Side-chain swaps in an antibody Fv against a Flavobacterium OmpA family protein

The surface this Fv covers is a pair of helical stretches and an adjoining loop on an OmpA family protein from an unclassified Flavobacterium. One stretch mixes hydrophobic and acidic side chains, while the other, with its loop, carries several lysines. All structures and binding effects here are model predictions, not experimental findings.

The target, possibly one domain of the full protein: KIIYFDLDKSFIRPDDALELVKIVDVMEQNPTMEIDVRSHTDCRQTAAYNAALSDRRAKSTMAWLISKGIAKNRLTGKGYGESQLVNDCGCEPTNQSNCSEEQHQANRRSEFIITKL

The starting Fv: VH: DVQLQESGPSLVKPSQTLSLTCSVTGDDIGKTFWSWIRKFPGNRLEYMGYVDDKGSAKYNPSLKSRISITRDTSKNQYYLDLNSVTTEDTATYYCANISGRYWGQGTLVTVSA VL: DIVLTQSPATLSVTPGNSVSLSCRASQSVDIFLHWYQQKSHESPRLLIKYASMRNSGIPSRFSGSGSGTDFTLSINSVETEDFGMYFCQQTNEFPFTFGGGTKLEIK

Folding the sequences together gives this model.
């Protein structure tokens, strides 16, 4: 239930479509379901840059779902920038990280949280 | 369970408007997108268009300005109007949800003088 | 418009044998290719969505594969209830389009 993004990108990758169609299918089968899209970055840019990038990721994710027939009022979404990393790969205070690219990739993501069944 | 049912005339004269209703039960039509699809003699299927969750429609360019798809969420119905029909519009007309999981039974509309 | 070409047009098969039906797109439709079955006097029945995902209630003898331009519907051990028309549909680009169909008939 997580999709991933390339560094500095907000477009939906081809492998993301495989996960997103599962979400479309579940929401079709559960017509009262509403979800919140929570999008994130890794730490390797400014906080302001990452806030904007993660918002674009949330919007791209929601736009994709809407294009496949999910009503807009069933979706909410927000970017969290680098504030909710899934690992210890923070860059602050020096804005650097010694984590691998694979560890940073884990943070470039959108998550899907059920807010109403 | 979601069910769709087409209704309307089975015979329409050339140059008239073909008007069909799709009645939906088991789902709120405001929550997803709804389609009209037709099947011609000879097993050719054509996607005519859909109406989205905001009531906006998108139409197959092959039908140009002849087609209108509208809805009434208070009746849980959506509609097809096809203007200026010819015998080439003779087909079985289906309503369906956007994913194609649910279809009506189809209604044969013949365009003939 | 994206043209979907289905082959063969007619496929005769003895129950118990397996078959594959082909759908080719004139340009990539990614995974947005779906398969329907339509028997005489019935509405289309969605079998496979998104190239390979079996719709709920569809027997496991039906499977789909492919991406991009080349797609296959496989029916393992065909049963007598499987005869009828099979259509592919793309939903990658509007207008959505259907293939011309493959008629599966019992030999």

HC and LC mark the binder's heavy and light chains, each numbered sequentially, and residues without either label belong to the target. Every variant is built on, and compared with, the incumbent, meaning the best design so far.

The first variant is HC Asn97Arg/LC Lys49Tyr. HC Asn97, in CDR-H3, hydrogen bonds to Glu28, and the framework residue LC Lys49 forms a salt bridge with Asp25. This sequence is predicted to bind more loosely than the starting design. Neither new side chain can be placed reliably. Losing the salt bridge is a plausible cost, but the two effects cannot be separated.

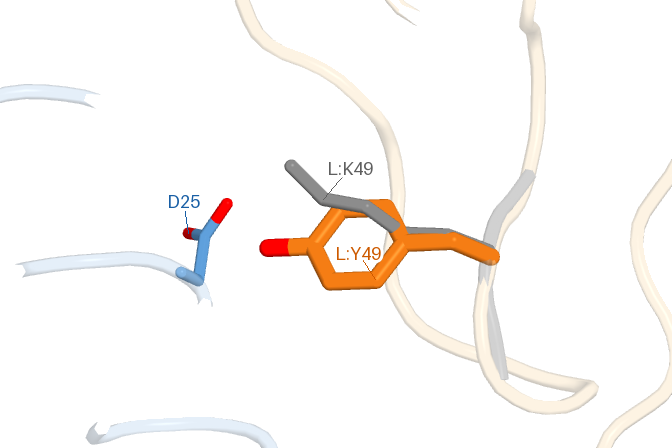
LC Lys49Tyr near Asp25, overlaid on the earlier pose, with the old side chain gray, the new one orange and target residues blue. These views use one predicted model apiece and draw its polar contacts as dashes; the text counts only contacts that most of the models share.

LC Tyr50Ile changes a CDR-L2 ring that lies against Val21. The variant is expected to show weaker binding than the incumbent. Its binding geometry is uncertain, but a short, branched side chain may cover the valine less well than a broad ring does.

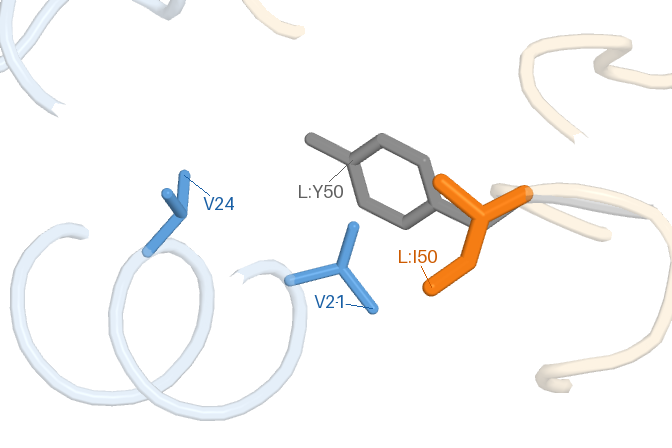
LC Tyr50Ile near Val21 and Val24, overlaid on the earlier pose.

HC Phe33Trp enlarges a CDR-H1 ring resting on Gly69 in the target's loop. In the model, this swap appears neutral, and the incumbent stays. The tryptophan rests on the same glycine. Glycine leaves the backbone exposed, and either flat ring can probably lie against it.

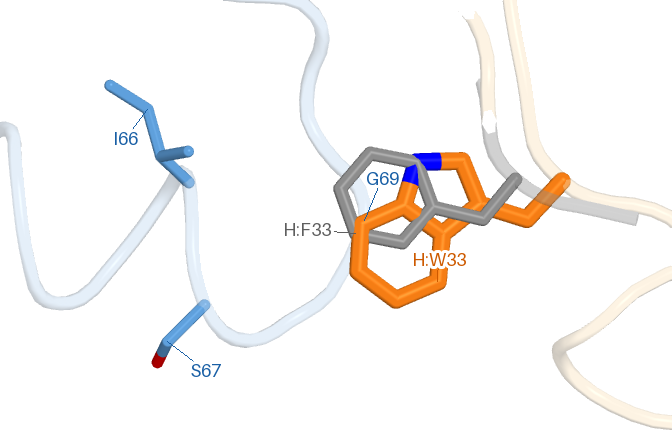
HC Phe33Trp with Ile66, Ser67 and Gly69.

Next door, HC Thr32Asp replaces a residue that hydrogen bonds to the Gly69 backbone. The binder bearing it is expected to stick worse than the incumbent. No dependable pose emerges, though a carboxylate could be unwelcome near backbone carbonyls, since it has no hydrogen to donate to them.

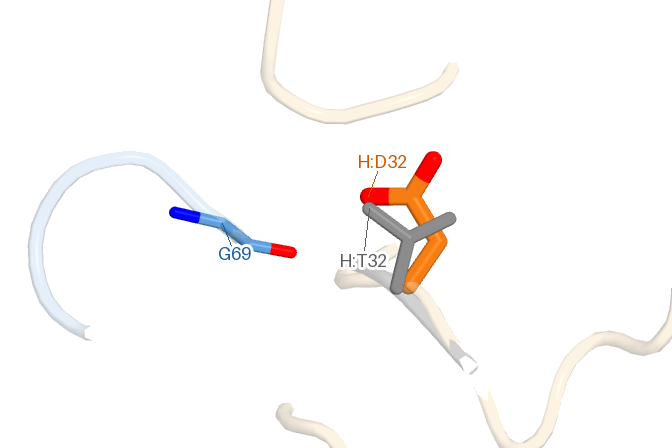
HC Thr32Asp with Gly69.

HC Lys54Asp reverses the charge at a CDR-H2 position with no consistent target contact. With this swap, predicted recognition of the target improves, and the variant becomes the incumbent. HC Asp54 now lies against Lys72 and forms a salt bridge with it, and neighboring HC Asp53 gains a bridge to the same lysine. The likely explanation is that a positive charge near Lys72 has given way to a complementary acidic pair.

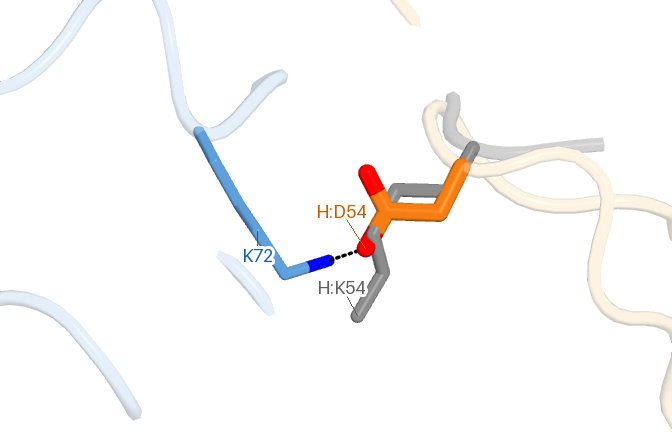
HC Lys54Asp with Lys72.

HC Arg101Lys/LC Tyr50Glu alters the CDR-H3 arginine that leans on Glu28 and the tyrosine covering Val21. This sequence is predicted to bind much more loosely. The model cannot settle on a pose, and neither swap can take the blame alone. Lysine keeps the charge but lacks arginine's flat guanidinium group, while glutamate brings a negative charge to a hydrophobic spot on an already acidic helix.

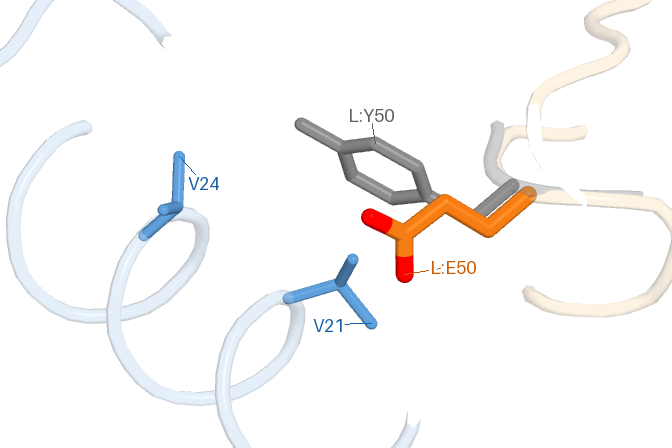
LC Tyr50Glu near Val21 and Val24, overlaid on the earlier pose.

HC Phe33Leu removes the ring that, in the current incumbent, touches both Ile66 and Gly69. The variant is predicted to bind more weakly. The leucine's contacts are unresolved, but given that tryptophan is tolerated, the position seems to need an aromatic face rather than hydrophobicity alone.

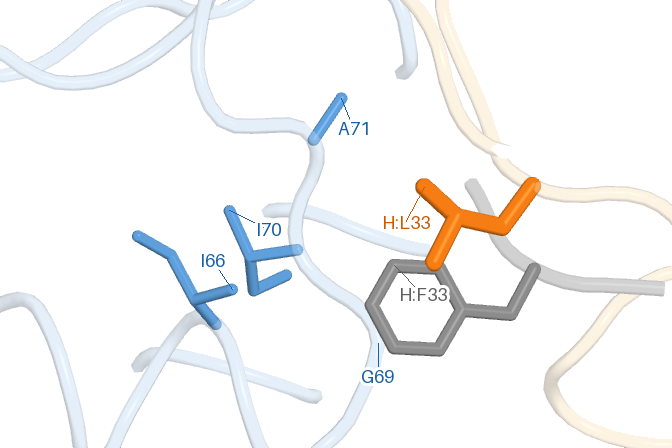
HC Phe33Leu with Ile66, Gly69, Ile70 and Ala71.

HC Thr32Gly strips the side chain from the residue hydrogen bonded to the Gly69 backbone. Computed binding appears about unchanged, so the swap is not kept. The glycine only grazes Ala71, and other contacts shift. HC Phe33 leaves Ile66, HC Arg101 trades its contact with Glu28 for a salt bridge to Asp25, and HC Lys31 comes near the like-charged Lys116. Gains and losses may cancel. The threonine looks dispensable, which suggests that aspartate's problem is what it adds.

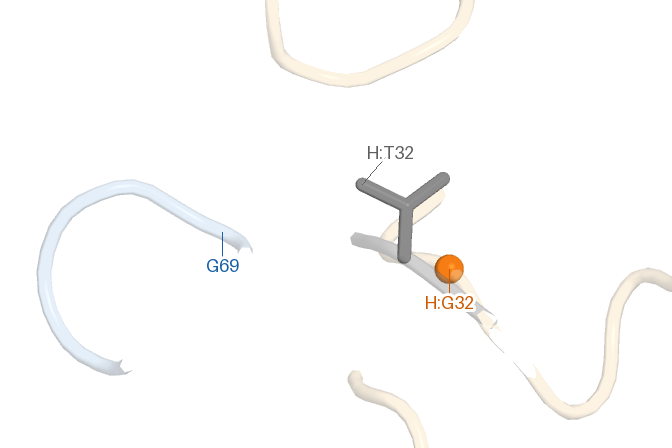
HC Thr32Gly with Gly69.

LC Thr91Ser/Glu93Ala changes two CDR-L3 residues, of which the threonine just brushes Lys68 and the glutamate has no lasting contact. The binder bearing both is predicted to stick better, and it takes over as the incumbent. The serine still only brushes Lys68, and the alanine makes no steady contact either. The contacts do not explain the gain, and neither swap can be credited individually.

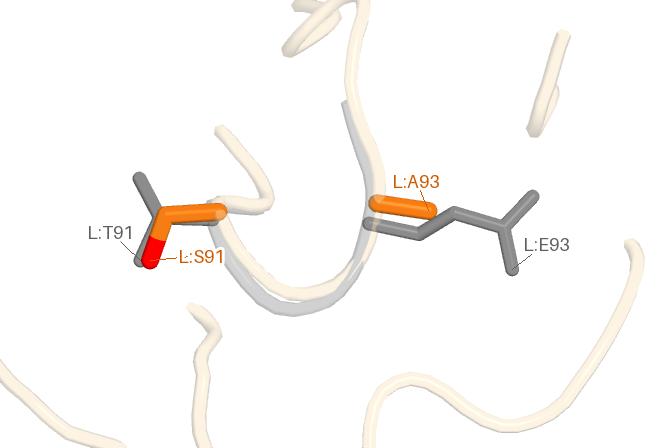
LC Thr91Ser/Glu93Ala, with no target residue close enough to be drawn.

LC Met53Ile changes a CDR-L2 side chain that stretches across Val21, Lys22 and Asp25. Should this swap be made, recognition is expected to deteriorate. The isoleucine only just reaches Val21, and LC Ile31 also loses its contact with that valine. Methionine's length and flexibility probably let it follow the helix surface in a way a beta-branched residue cannot.

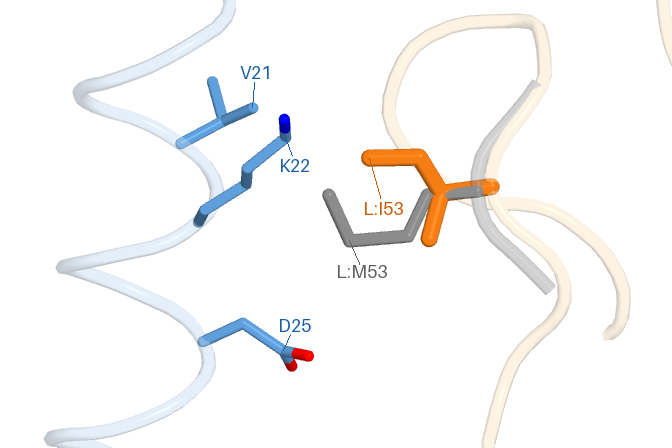
LC Met53Ile with Val21, Lys22 and Asp25.

HC Ile98Val trims one carbon from a CDR-H3 residue in light contact with Lys68 and Gly69. The sequence containing it is predicted to bind far more loosely. There is no trustworthy pose, and such light contacts do not account for so large a drop. The isoleucine may help hold the shape of this short loop, though that is a guess.

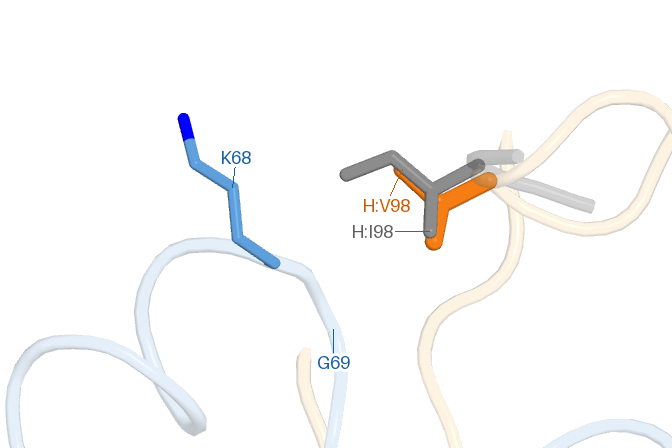
HC Ile98Val with Lys68 and Gly69.

LC Lys49Asp reverses the charge of the framework residue bridged to Asp25. This variant is expected to bind much more weakly than the incumbent. Its pose is unresolved, but the swap would replace an attraction with two carboxylates facing each other. That reading also fits the earlier variant with tyrosine here, which likewise lacks the positive charge.

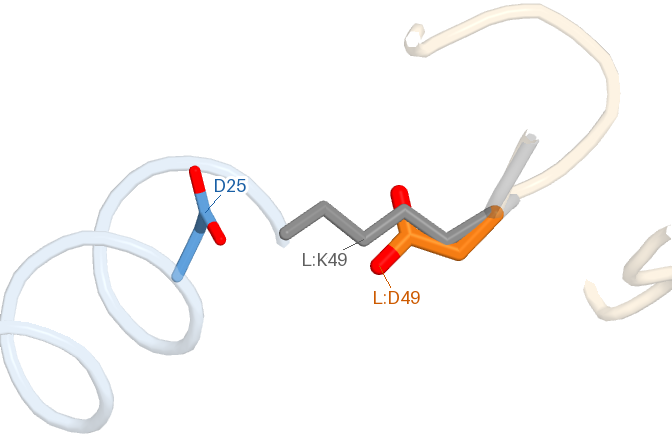
LC Lys49Asp near Asp25, overlaid on the earlier pose.

HC Arg101Tyr puts a neutral ring in place of the arginine lying against Glu28. It appears to compromise modelled binding severely. The tyrosine cannot be positioned with confidence. A long, positive side chain probably suits the neighborhood of Asp25 and Glu28 much better.

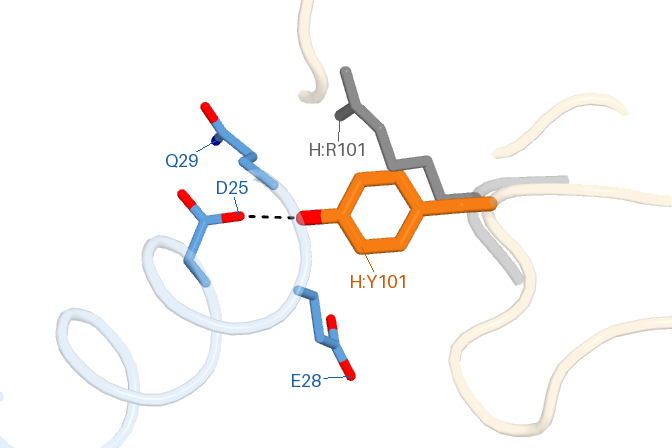
HC Arg101Tyr with Asp25, Glu28 and Gln29.

HC Lys31Asp reverses a CDR-H1 charge. The lysine lies against Arg74, and its backbone hydrogen bonds to that of Ala71. The binder bearing the swap is predicted to stick better and becomes the incumbent. HC Asp31 nestles against Ala71, Lys72 and Asn73, with a hydrogen bond to Asn73 and a backbone-to-backbone bond to Lys72. Its neighbors adjust: HC Thr32 moves its hydrogen bond to the Ile66 backbone while resting on Gly69, HC Phe33 shifts from Gly69 to Ser67, and HC Asp53 leaves Ala71. Removing a positive charge beside Arg74 and adding a short hydrogen bond acceptor probably lets the loop seat more comfortably.

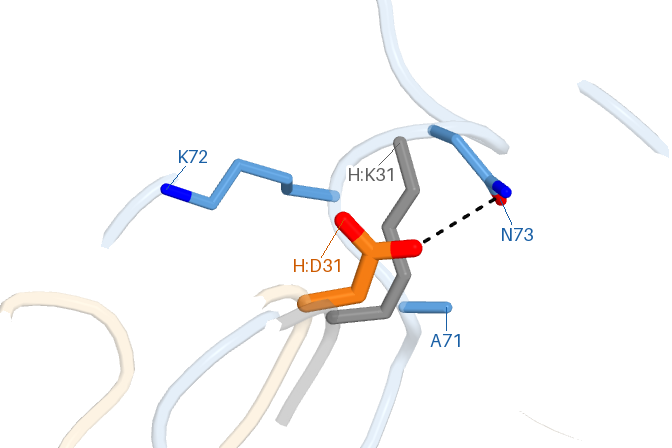
HC Lys31Asp with Ala71, Lys72 and Asn73, the old binder overlaid on the new pose.

HC Phe33Lys replaces the ring now resting on Ile66 and Ser67. With this swap, predicted recognition deteriorates sharply. The lysine touches the same two residues, but HC Thr32 loses both its bond to Ile66 and its contact with Gly69, and HC Asp53 also loses Ile66. The ring seems to support the contacts around it, and a flexible cation is probably a poor substitute on this lysine-rich side of the target.

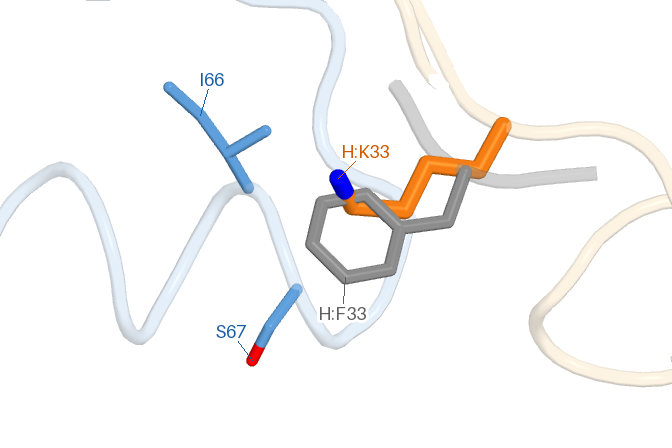
HC Phe33Lys with Ile66 and Ser67.

HC Arg101Tyr comes up again, this time with HC Asp31 in place and the arginine still against Glu28. The sequence is predicted to bind more loosely, though by a smaller margin than before. The tyrosine makes no consistent target contact. The same direction in both backgrounds supports the idea that the acidic helix favors arginine here.

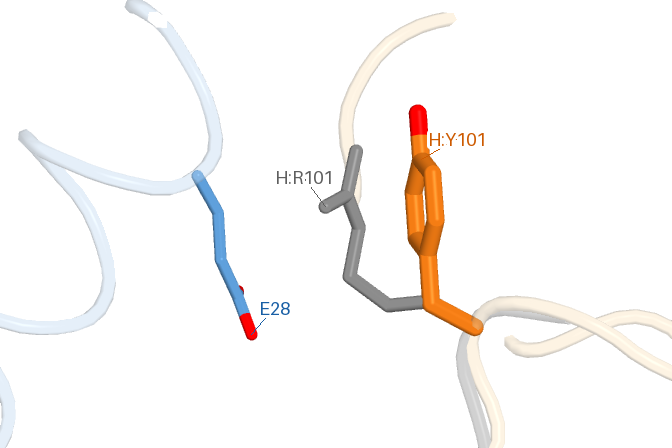
HC Arg101Tyr with Glu28.

HC Asp53Gln neutralizes a CDR-H2 residue that touches Ile66 and forms a salt bridge with Lys72. The variant is predicted to show weaker binding than the incumbent. The glutamine keeps the Ile66 contact but loses Lys72, so the charge pairing is probably what the aspartate contributes.

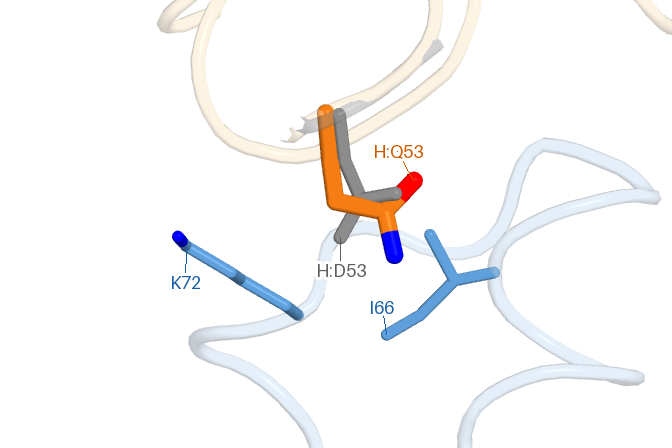
HC Asp53Gln with Ile66 and Lys72.

The best design overall carries HC Lys31Asp/Lys54Asp and LC Thr91Ser/Glu93Ala. It is predicted to bind far better than the starting Fv, with moderate confidence in the modelled interface.

Its sequence: VH: DVQLQESGPSLVKPSQTLSLTCSVTGDDIGDTFWSWIRKFPGNRLEYMGYVDDDGSAKYNPSLKSRISITRDTSKNQYYLDLNSVTTEDTATYYCANISGRYWGQGTLVTVSA VL: DIVLTQSPATLSVTPGNSVSLSCRASQSVDIFLHWYQQKSHESPRLLIKYASMRNSGIPSRFSGSGSGTDFTLSINSVETEDFGMYFCQQSNAFPFTFGGGTKLEIK

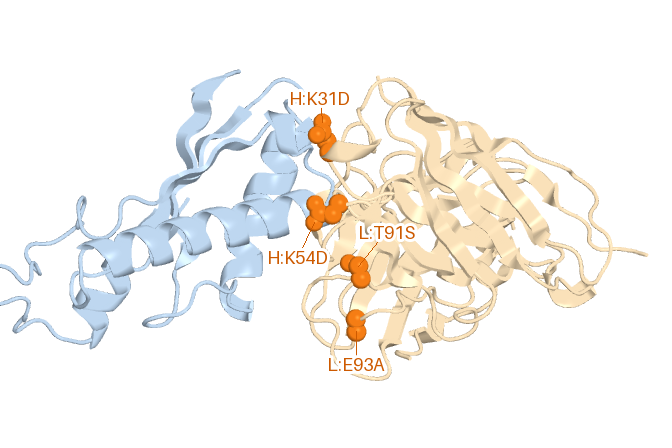
The whole final complex, with the target pale blue, the binder pale orange and side chains that differ from the start shown as orange spheres.

What the predictions favor against this target is a binder with two oppositely charged regions. Facing Ala71 through Arg74, they favor aspartates at HC 31, 53 and 54. HC Asp31 hydrogen bonds to Lys72 and Asn73, and HC Asp53 bridges to Lys72, although the bridge from HC Asp54 is not among the final model's main contacts. Facing the acidic helix, they favor LC Lys49, which ends up bridging both Asp25 and Glu28, and HC Arg101 against Glu28.

Between the charges, shape seems to matter. The predictions favor an aromatic ring at HC 33 over Ile66 and Ser67, tyrosine at LC 50 on Val21, a long, flexible methionine at LC 53, and isoleucine at HC 98 beside Lys68. LC Ile31 and LC Phe32 complete the hydrophobic cover over Ala17, Leu18, Val21 and Trp64, but neither is tested. HC 32 tolerates threonine or glycine, and the LC Ser91/Ala93 pair is favored for reasons that remain unclear.

The things to avoid, on these predictions, are lysine at HC 31, 33 or 54, aspartate at HC 32 or LC 49, and loss of the charge at HC 53 or 101. Be wary too of swaps that look conservative, because smaller or more branched hydrophobic side chains at HC 33, HC 98, LC 50 and LC 53 all lower the computed binding.